# Nanobody substitutions against a Nudix hydrolase domain-containing protein

The target is a Nudix hydrolase domain-containing protein: MVKRFALGWVLSSVPQDDDPQAWIMVRNSQRGWELPGGWVEDGERPEEAALRELFEETGLLGRATHVHSDFFENGDLVRIVVGDEPSPIGWESSDHAIVEVGWCLEIPELQDWEESEIQRAIDHDWSVSEPLSSSS

The starting nanobody, numbered sequentially like the target: QVQLVESGGGLVQAGGSLRLSCAASGINFDSYVMAWYRQDPGKQRALVARIRVGGSTDYDDSVKGRFTISRDNAKNTVHLQMNSLKPEDTAVYYCNARFIYVDLEYWGQGTQVTVSS

In silico complex, binder last:
């Protein structure tokens, strides 16, 4: 059985001046800066896993808008929009594996991830991904 | 099924060399940080050397300049070249694979390295 994971590409719905959209990253104590997310549990959809993990790791509540299946080997990337305003001040996670949460405008110094992984997400054209229904 | 199989351990005289190999099946190295750990009797495993997907490495201070970690992503192998061996290097050495995206880690069975004086 191939276990799958889902990571979140998390953006703000709050309009910012005119510059690049900020996205959320978390600093894992073992892996360094990465995208929030985790394993997809039995009976869970990828977007549900990404939203659950986002809340656990960052405290943020969001709405998933798109899923790109297999963006990673055995993993999905989920586009999530939160209502929070981006800020340069990071915060602590209640998840002990996460030592810092923050909004990024540029790729931070990475440990295990390569910059090309993040850059691919920055450059991703979400119009080719599966849209999710608005809340019903 | 994931397997990490170490080889290349054994008995060697102080000042000698050994090359440890770890062959992986069931994973793709492109998404794993690979490492060698050692375990002394009664102690927890300690990092010896680590090599990331992009090729950057970390070494424990006690082995810098003597040990070299390398990986061949096409063959799914990682190696530890151990030169100028000392009796203090005697331990069981374990191959480790750590997934970069989520919590997932695999260990080999270990290979004994014994350095006689």

All structures and binding outcomes here are computed predictions, not measurements.

## 1. Variant Y101R

Would Y101R bind the target better or worse than the starting design? Far worse, by prediction. In the binder's CDR3 loop, Tyr101 nestles against target Phe5, Leu7, Phe72, Trp113 and Glu117, hydrogen-bonding to the last. Arginine yields no reliable complex, probably because this largely hydrophobic pocket suits a ring better than a charge.

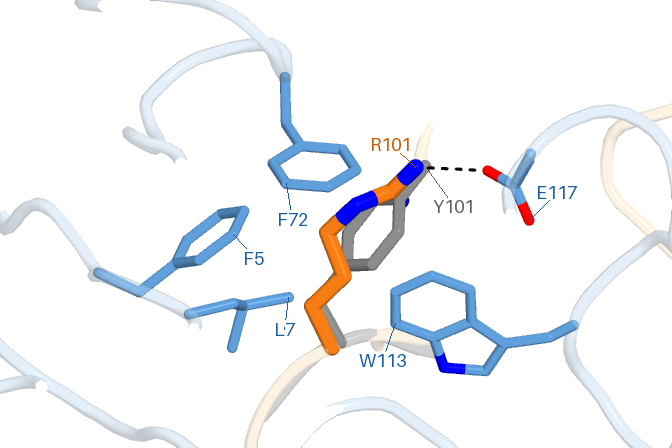
Y101R (old side chain gray, new orange) with target Phe5, Leu7, Phe72, Trp113 and Glu117 (blue). Dashes in these pictures mark polar contacts in a single prediction; the text goes by what most predictions agree on, which may be fewer bonds.

## 2. Variant V53W + Y101W

Should V53W + Y101W be avoided? Yes, predicted binding drops sharply, and no credible docking remains. Binder Val53, in CDR2, only grazes target Glu114, whereas Tyr101 occupies the pocket. Tryptophan may be too bulky there, though either substitution could be responsible.

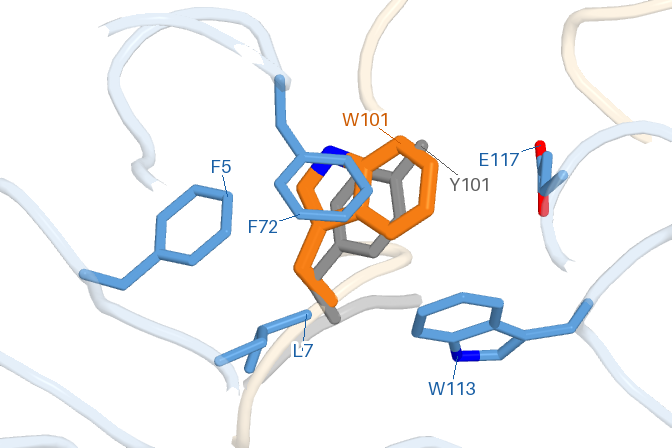
Y101W with target Phe5, Leu7, Phe72 and Trp113.

## 3. Variant R98Y + V102P

Does R98Y + V102P tend to improve or spoil binding? It is predicted to spoil it badly, leaving the binder's placement uncertain. In CDR3, Arg98 forms a salt bridge with target Asp112, and Val102 rests on target Phe5, Gly38 and Trp39. Tyrosine removes the charge and proline restricts the backbone; either might matter.

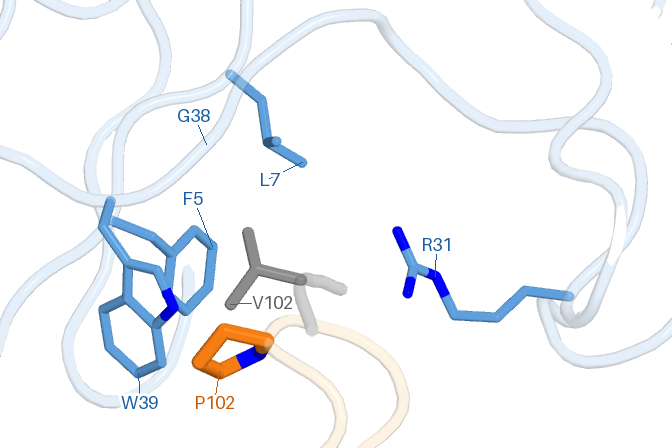
V102P with target Phe5, Gly38 and Trp39.

## 4. Variant I100R

Does I100R strengthen or weaken the complex? It strengthens the modelled complex and becomes the running best. Like isoleucine, Arg100 in CDR3 touches target Asp112 and makes a backbone hydrogen bond to Trp113. It adds packing against target Trp113 and Glu117 and a salt bridge to the latter, suggesting that positive charge suits this acidic stretch.

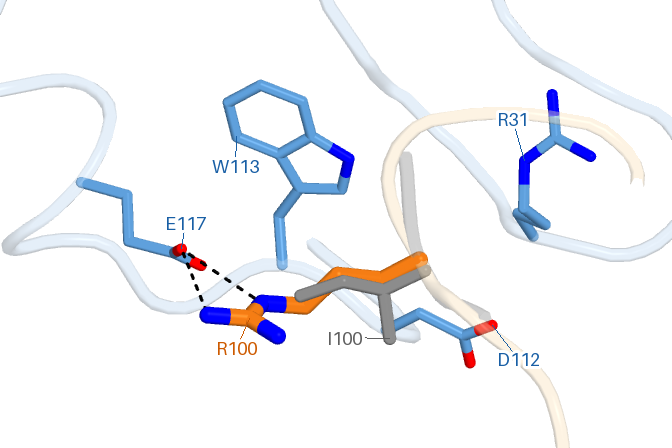
I100R with target Asp112, Trp113 and Glu117.

## 5. Variant R98Y

Does R98Y loosen or tighten the binder's grip? The predicted grip loosens greatly. In the running best, Arg98 hydrogen-bonds to the backbone of target Gln30 and leans on Arg31. Tyrosine touches and hydrogen-bonds to both, and binder Asp103 gains a salt bridge to Arg31, so the contacts do not explain the loss.

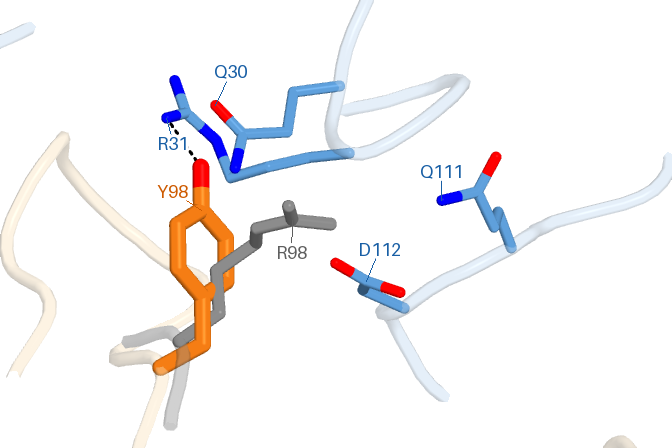
R98Y with target Gln30, Arg31 and Asp112.

## 6. Variant F99G + D103Y

Would F99G + D103Y bind better or worse than the running best? Far worse in the prediction, with no dependable bound arrangement. In CDR3, Phe99 lies against target Phe5, while Asp103 only brushes target Arg31 and Trp39. Glycine removes a ring and adds flexibility, and tyrosine trades charge for bulk; their effects cannot be separated.

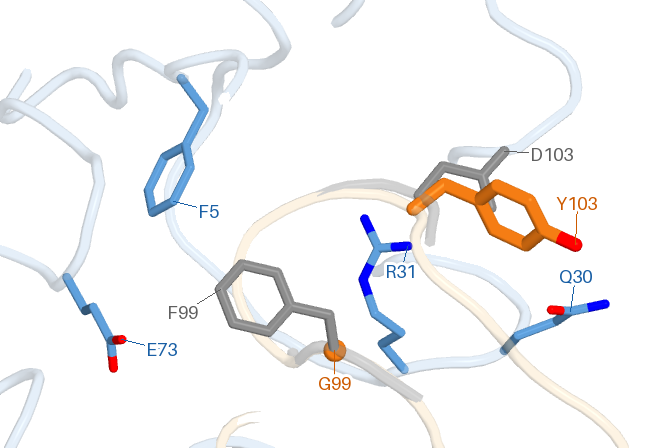
F99G + D103Y with target Phe5, Gln30, Arg31 and Glu73.

## 7. Variant D58N + V102A

Should D58N + V102A be avoided? No, it boosts predicted binding, and both substitutions join I100R. CDR2 position 58 makes no lasting contact before or after. Binder Ala102 lets go of target Phe5 but keeps Gly38 and Trp39. Meanwhile, binder Phe99 reaches Trp39 and binder Asp103 forms a salt bridge with target Arg31. The smaller alanine may let CDR3 settle, although neither substitution is tested alone.

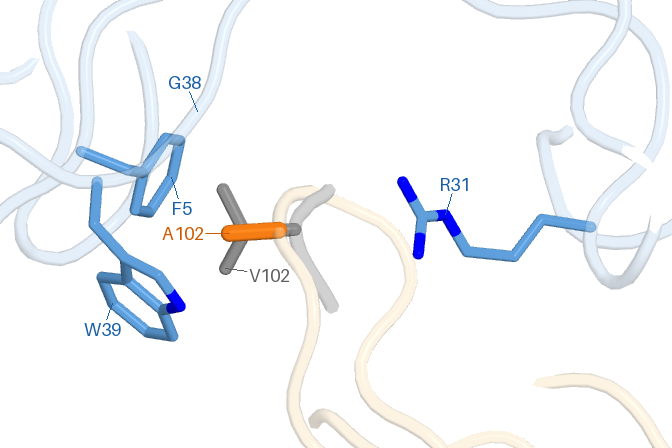
V102A with target Phe5, Arg31, Gly38 and Trp39.

## 8. Variant G54R

Is G54R likely to improve or spoil binding? It is expected to spoil it. Gly54 in CDR2 hydrogen-bonds through its backbone to target Glu114. Arginine merely rests against that glutamate despite its opposite charge, and binder Arg52 loses packing with target Gln111. The loop may need glycine's conformational freedom.

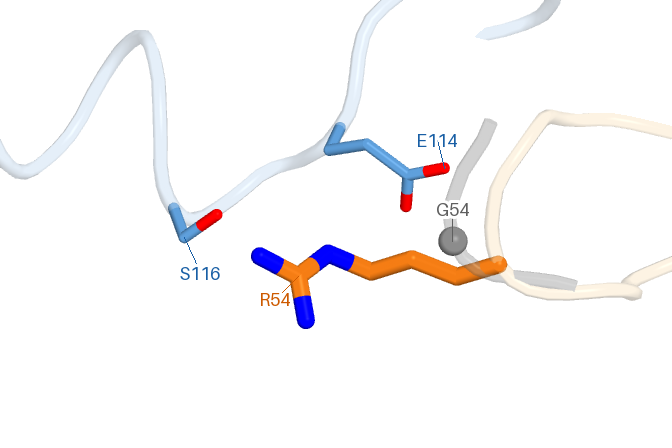
G54R with target Glu114 and Ser116.

## 9. Variant Y101D + D103E

Does Y101D + D103E strengthen or weaken the complex? It weakens the computed complex severely, leaving no trustworthy structure. Glutamate preserves the charge that pairs binder Asp103 with target Arg31. Aspartate at 101 is the likelier culprit, since it removes the pocket's ring and puts negative charge near target Glu117.

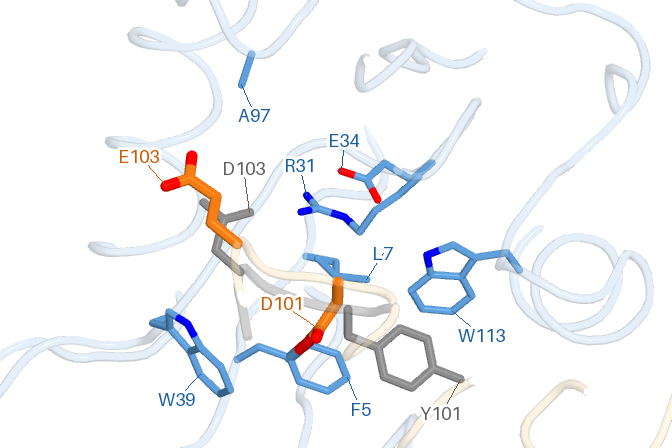
Y101D + D103E with target Phe5, Arg31, Trp39 and Trp113.

## 10. Variant S56I

Does S56I weaken or strengthen the hold on the target? It strengthens the predicted hold and is carried forward. Ser56 in CDR2 scarcely reaches target Glu114, and isoleucine has no stable contact, so the benefit looks indirect. Binder Arg52 shifts its packing from target Gln111 to Asp112 and hydrogen-bonds to the Trp113 backbone, while binder Asn28 gains packing against target Glu73.

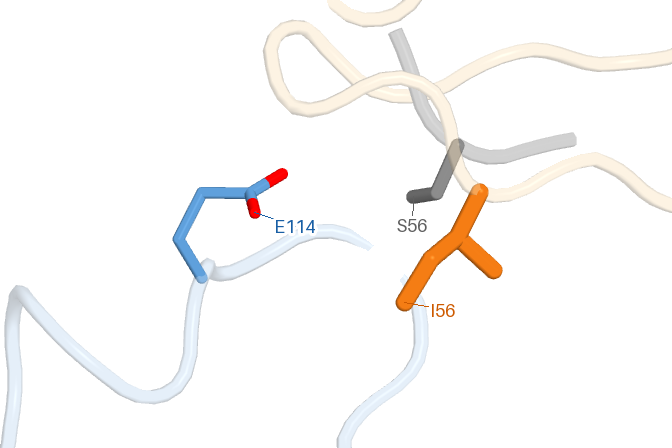
S56I with target Glu114.

## 11. Variant R100N

Would R100N bind better or worse than the running best? Much worse, as modelled. Binder Asn100 keeps the backbone bond to target Trp113, but loses packing against Asp112 and Trp113 and offers Glu117 a hydrogen bond instead of a salt bridge. Binder Arg52 also loses its salt bridges to target Glu114 and Glu115. Both length and charge appear useful at 100.

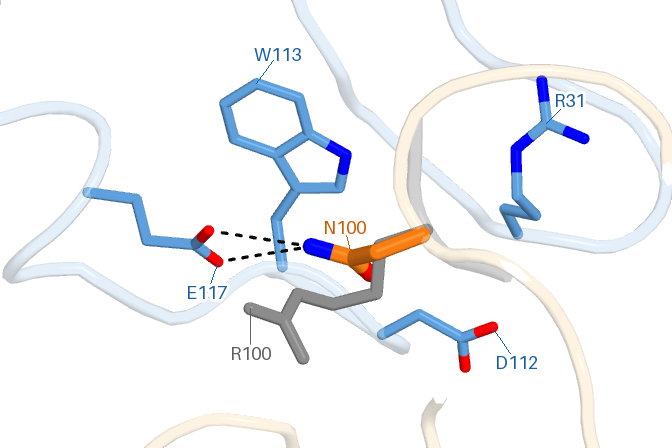
R100N with target Asp112, Trp113 and Glu117.

## 12. Variant R98Y

Should R98Y be avoided in the current running best? Yes, computed binding falls steeply. Binder Arg98 hydrogen-bonds to the backbone of target Gln30, and with tyrosine no convincing complex emerges. Losses in two backgrounds suggest that arginine matters more than this modest contact implies.

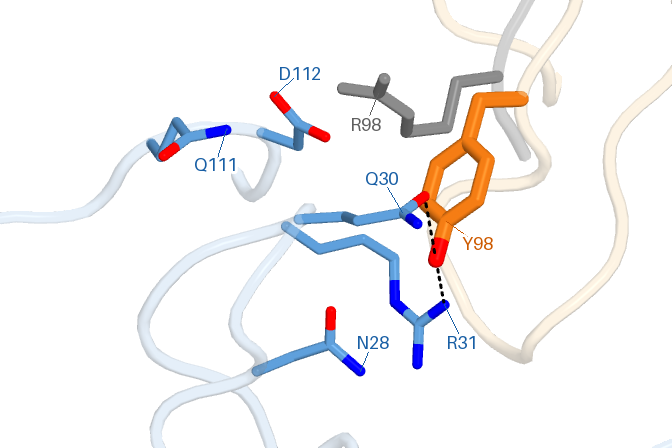
R98Y with target Gln30, Arg31, Gln111 and Asp112.

## 13. Variant Y101H + D103E

Does Y101H + D103E tend to help or harm binding? It tends to harm predicted binding. Binder Glu103 keeps aspartate's bonds to target Arg31 and Trp39. Binder His101 retains the hydrophobic contacts and the hydrogen bond to target Glu117, but no longer packs against it. Binder Arg52, Val53 and Ala102 also lose contacts. The smaller ring may fill the pocket less well, though its effect is not isolated.

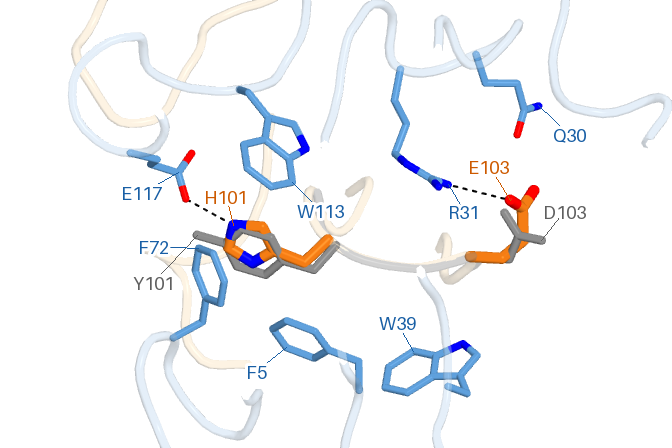
Y101H + D103E with target Arg31, Trp39, Trp113 and Glu117.

## 14. Variant D103Q

Does D103Q strengthen or weaken the complex? It is predicted to do neither, so Asp103 stays. Glutamine keeps the backbone bond to target Trp39 and replaces the salt bridge with hydrogen bonds to target Gln30 and Arg31, while binder Arg100 loses its backbone bond to Arg31. Charge seems dispensable here if polar contacts remain.

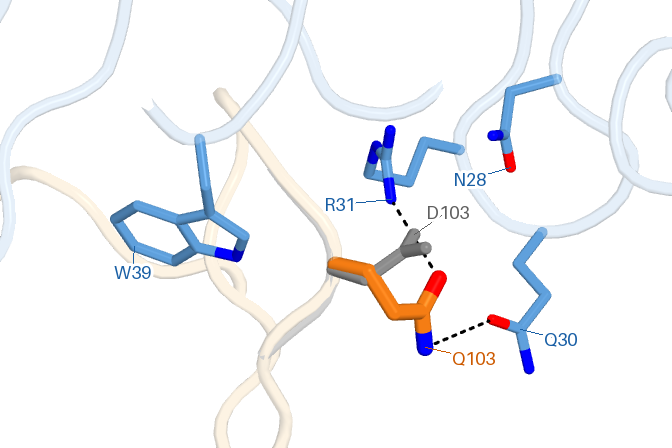
D103Q with target Gln30, Arg31 and Trp39.

## 15. Variant R52N

Does R52N loosen or tighten the grip? It greatly loosens the modelled grip. Arg52 in CDR2 hydrogen-bonds to the target backbone at Leu110, Gln111 and Trp113, and forms salt bridges with Glu114 and Glu115. Asparagine only skims this stretch, presumably lacking the reach and charge to hold it.

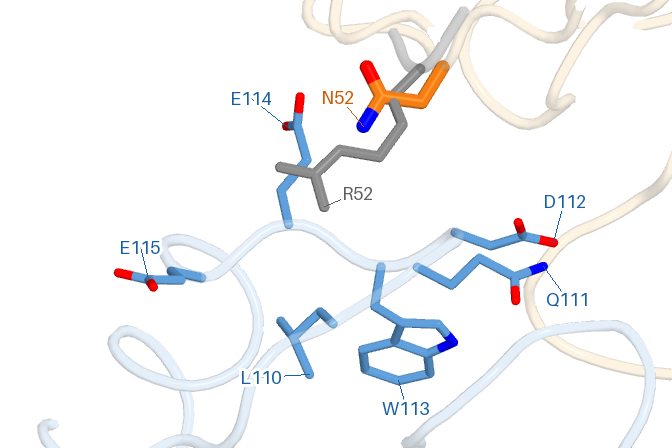
R52N with target Leu110 through Glu115.

## 16. Variant R50K + G54N

Would R50K + G54N bind better or worse than the running best? Worse, by prediction. In CDR2, Lys50 trades packing against target Gln111 for a salt bridge with Asp112, and Asn54 touches and hydrogen-bonds to target Glu114 in place of glycine's backbone bond. Binder Arg52, however, loses its Glu114 packing and Glu115 salt bridge, which may outweigh these gains. Either substitution could be the cause.

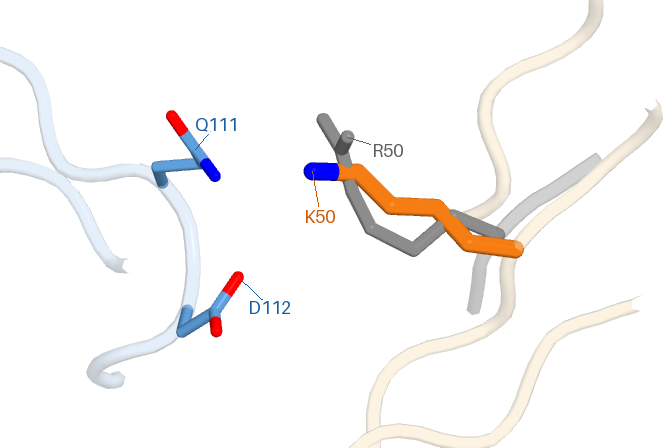
R50K with target Gln111 and Asp112.

## 17. Variant V33H + F99M

Should V33H + F99M be avoided? Yes, expected binding plunges, and the docking becomes unreliable. Val33 in CDR1 sits against target Asp112, and binder Phe99 against target Phe5 and Trp39. Histidine may crowd the first site, or methionine may be a poor replacement for a ring at the second.

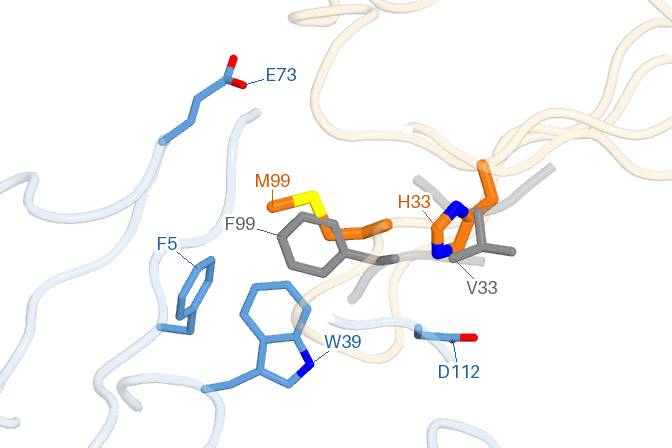
V33H + F99M with target Phe5, Trp39 and Asp112.

## 18. Variant Y101S

Does Y101S tend to improve or spoil binding? It spoils predicted binding severely, with no well-defined complex. Serine keeps a hydroxyl but is probably too short to fill the pocket or reach target Glu117 as tyrosine does.

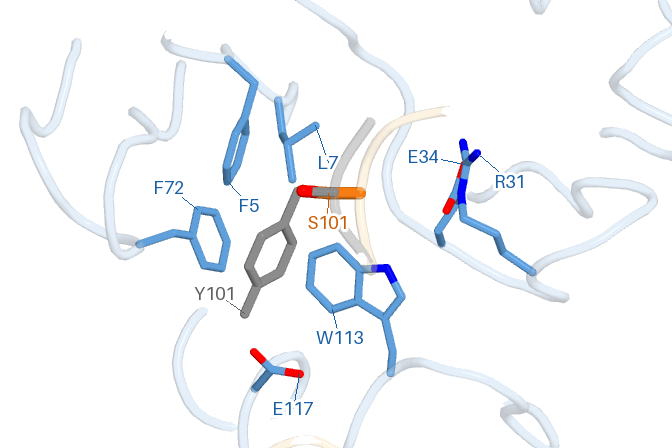
Y101S with target Phe5, Leu7, Phe72, Trp113 and Glu117.

## What the target wants from a binder

The best design carries S56I + D58N + I100R + V102A and is predicted to bind far better than the start: QVQLVESGGGLVQAGGSLRLSCAASGINFDSYVMAWYRQDPGKQRALVARIRVGGITNYDDSVKGRFTISRDNAKNTVHLQMNSLKPEDTAVYYCNARFRYADLEYWGQGTQVTVSS

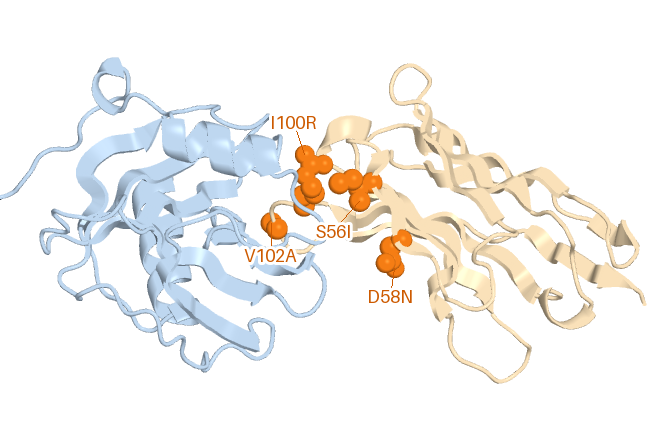
The final complex, with the target pale blue, the binder pale orange and the substituted side chains as orange spheres.

The predictions favor tyrosine at binder position 101, with its ring among the target's hydrophobic residues and a hydrogen bond to Glu117. They also favor long, positive arginines at binder positions 52 and 100, facing the acidic stretch from target Asp112 to Glu117, and another at 98, for less evident reasons.

Elsewhere on the binder, they prefer glycine at 54 and isoleucine at 56, and accept aspartate or glutamine at 103. Support for Val33, Arg50, Asn58, aromatic Phe99 and small Ala102 comes only from paired substitutions. The predictions argue against replacing Tyr101, enlarging Gly54, or gaining local contacts at the expense of those made by Arg52.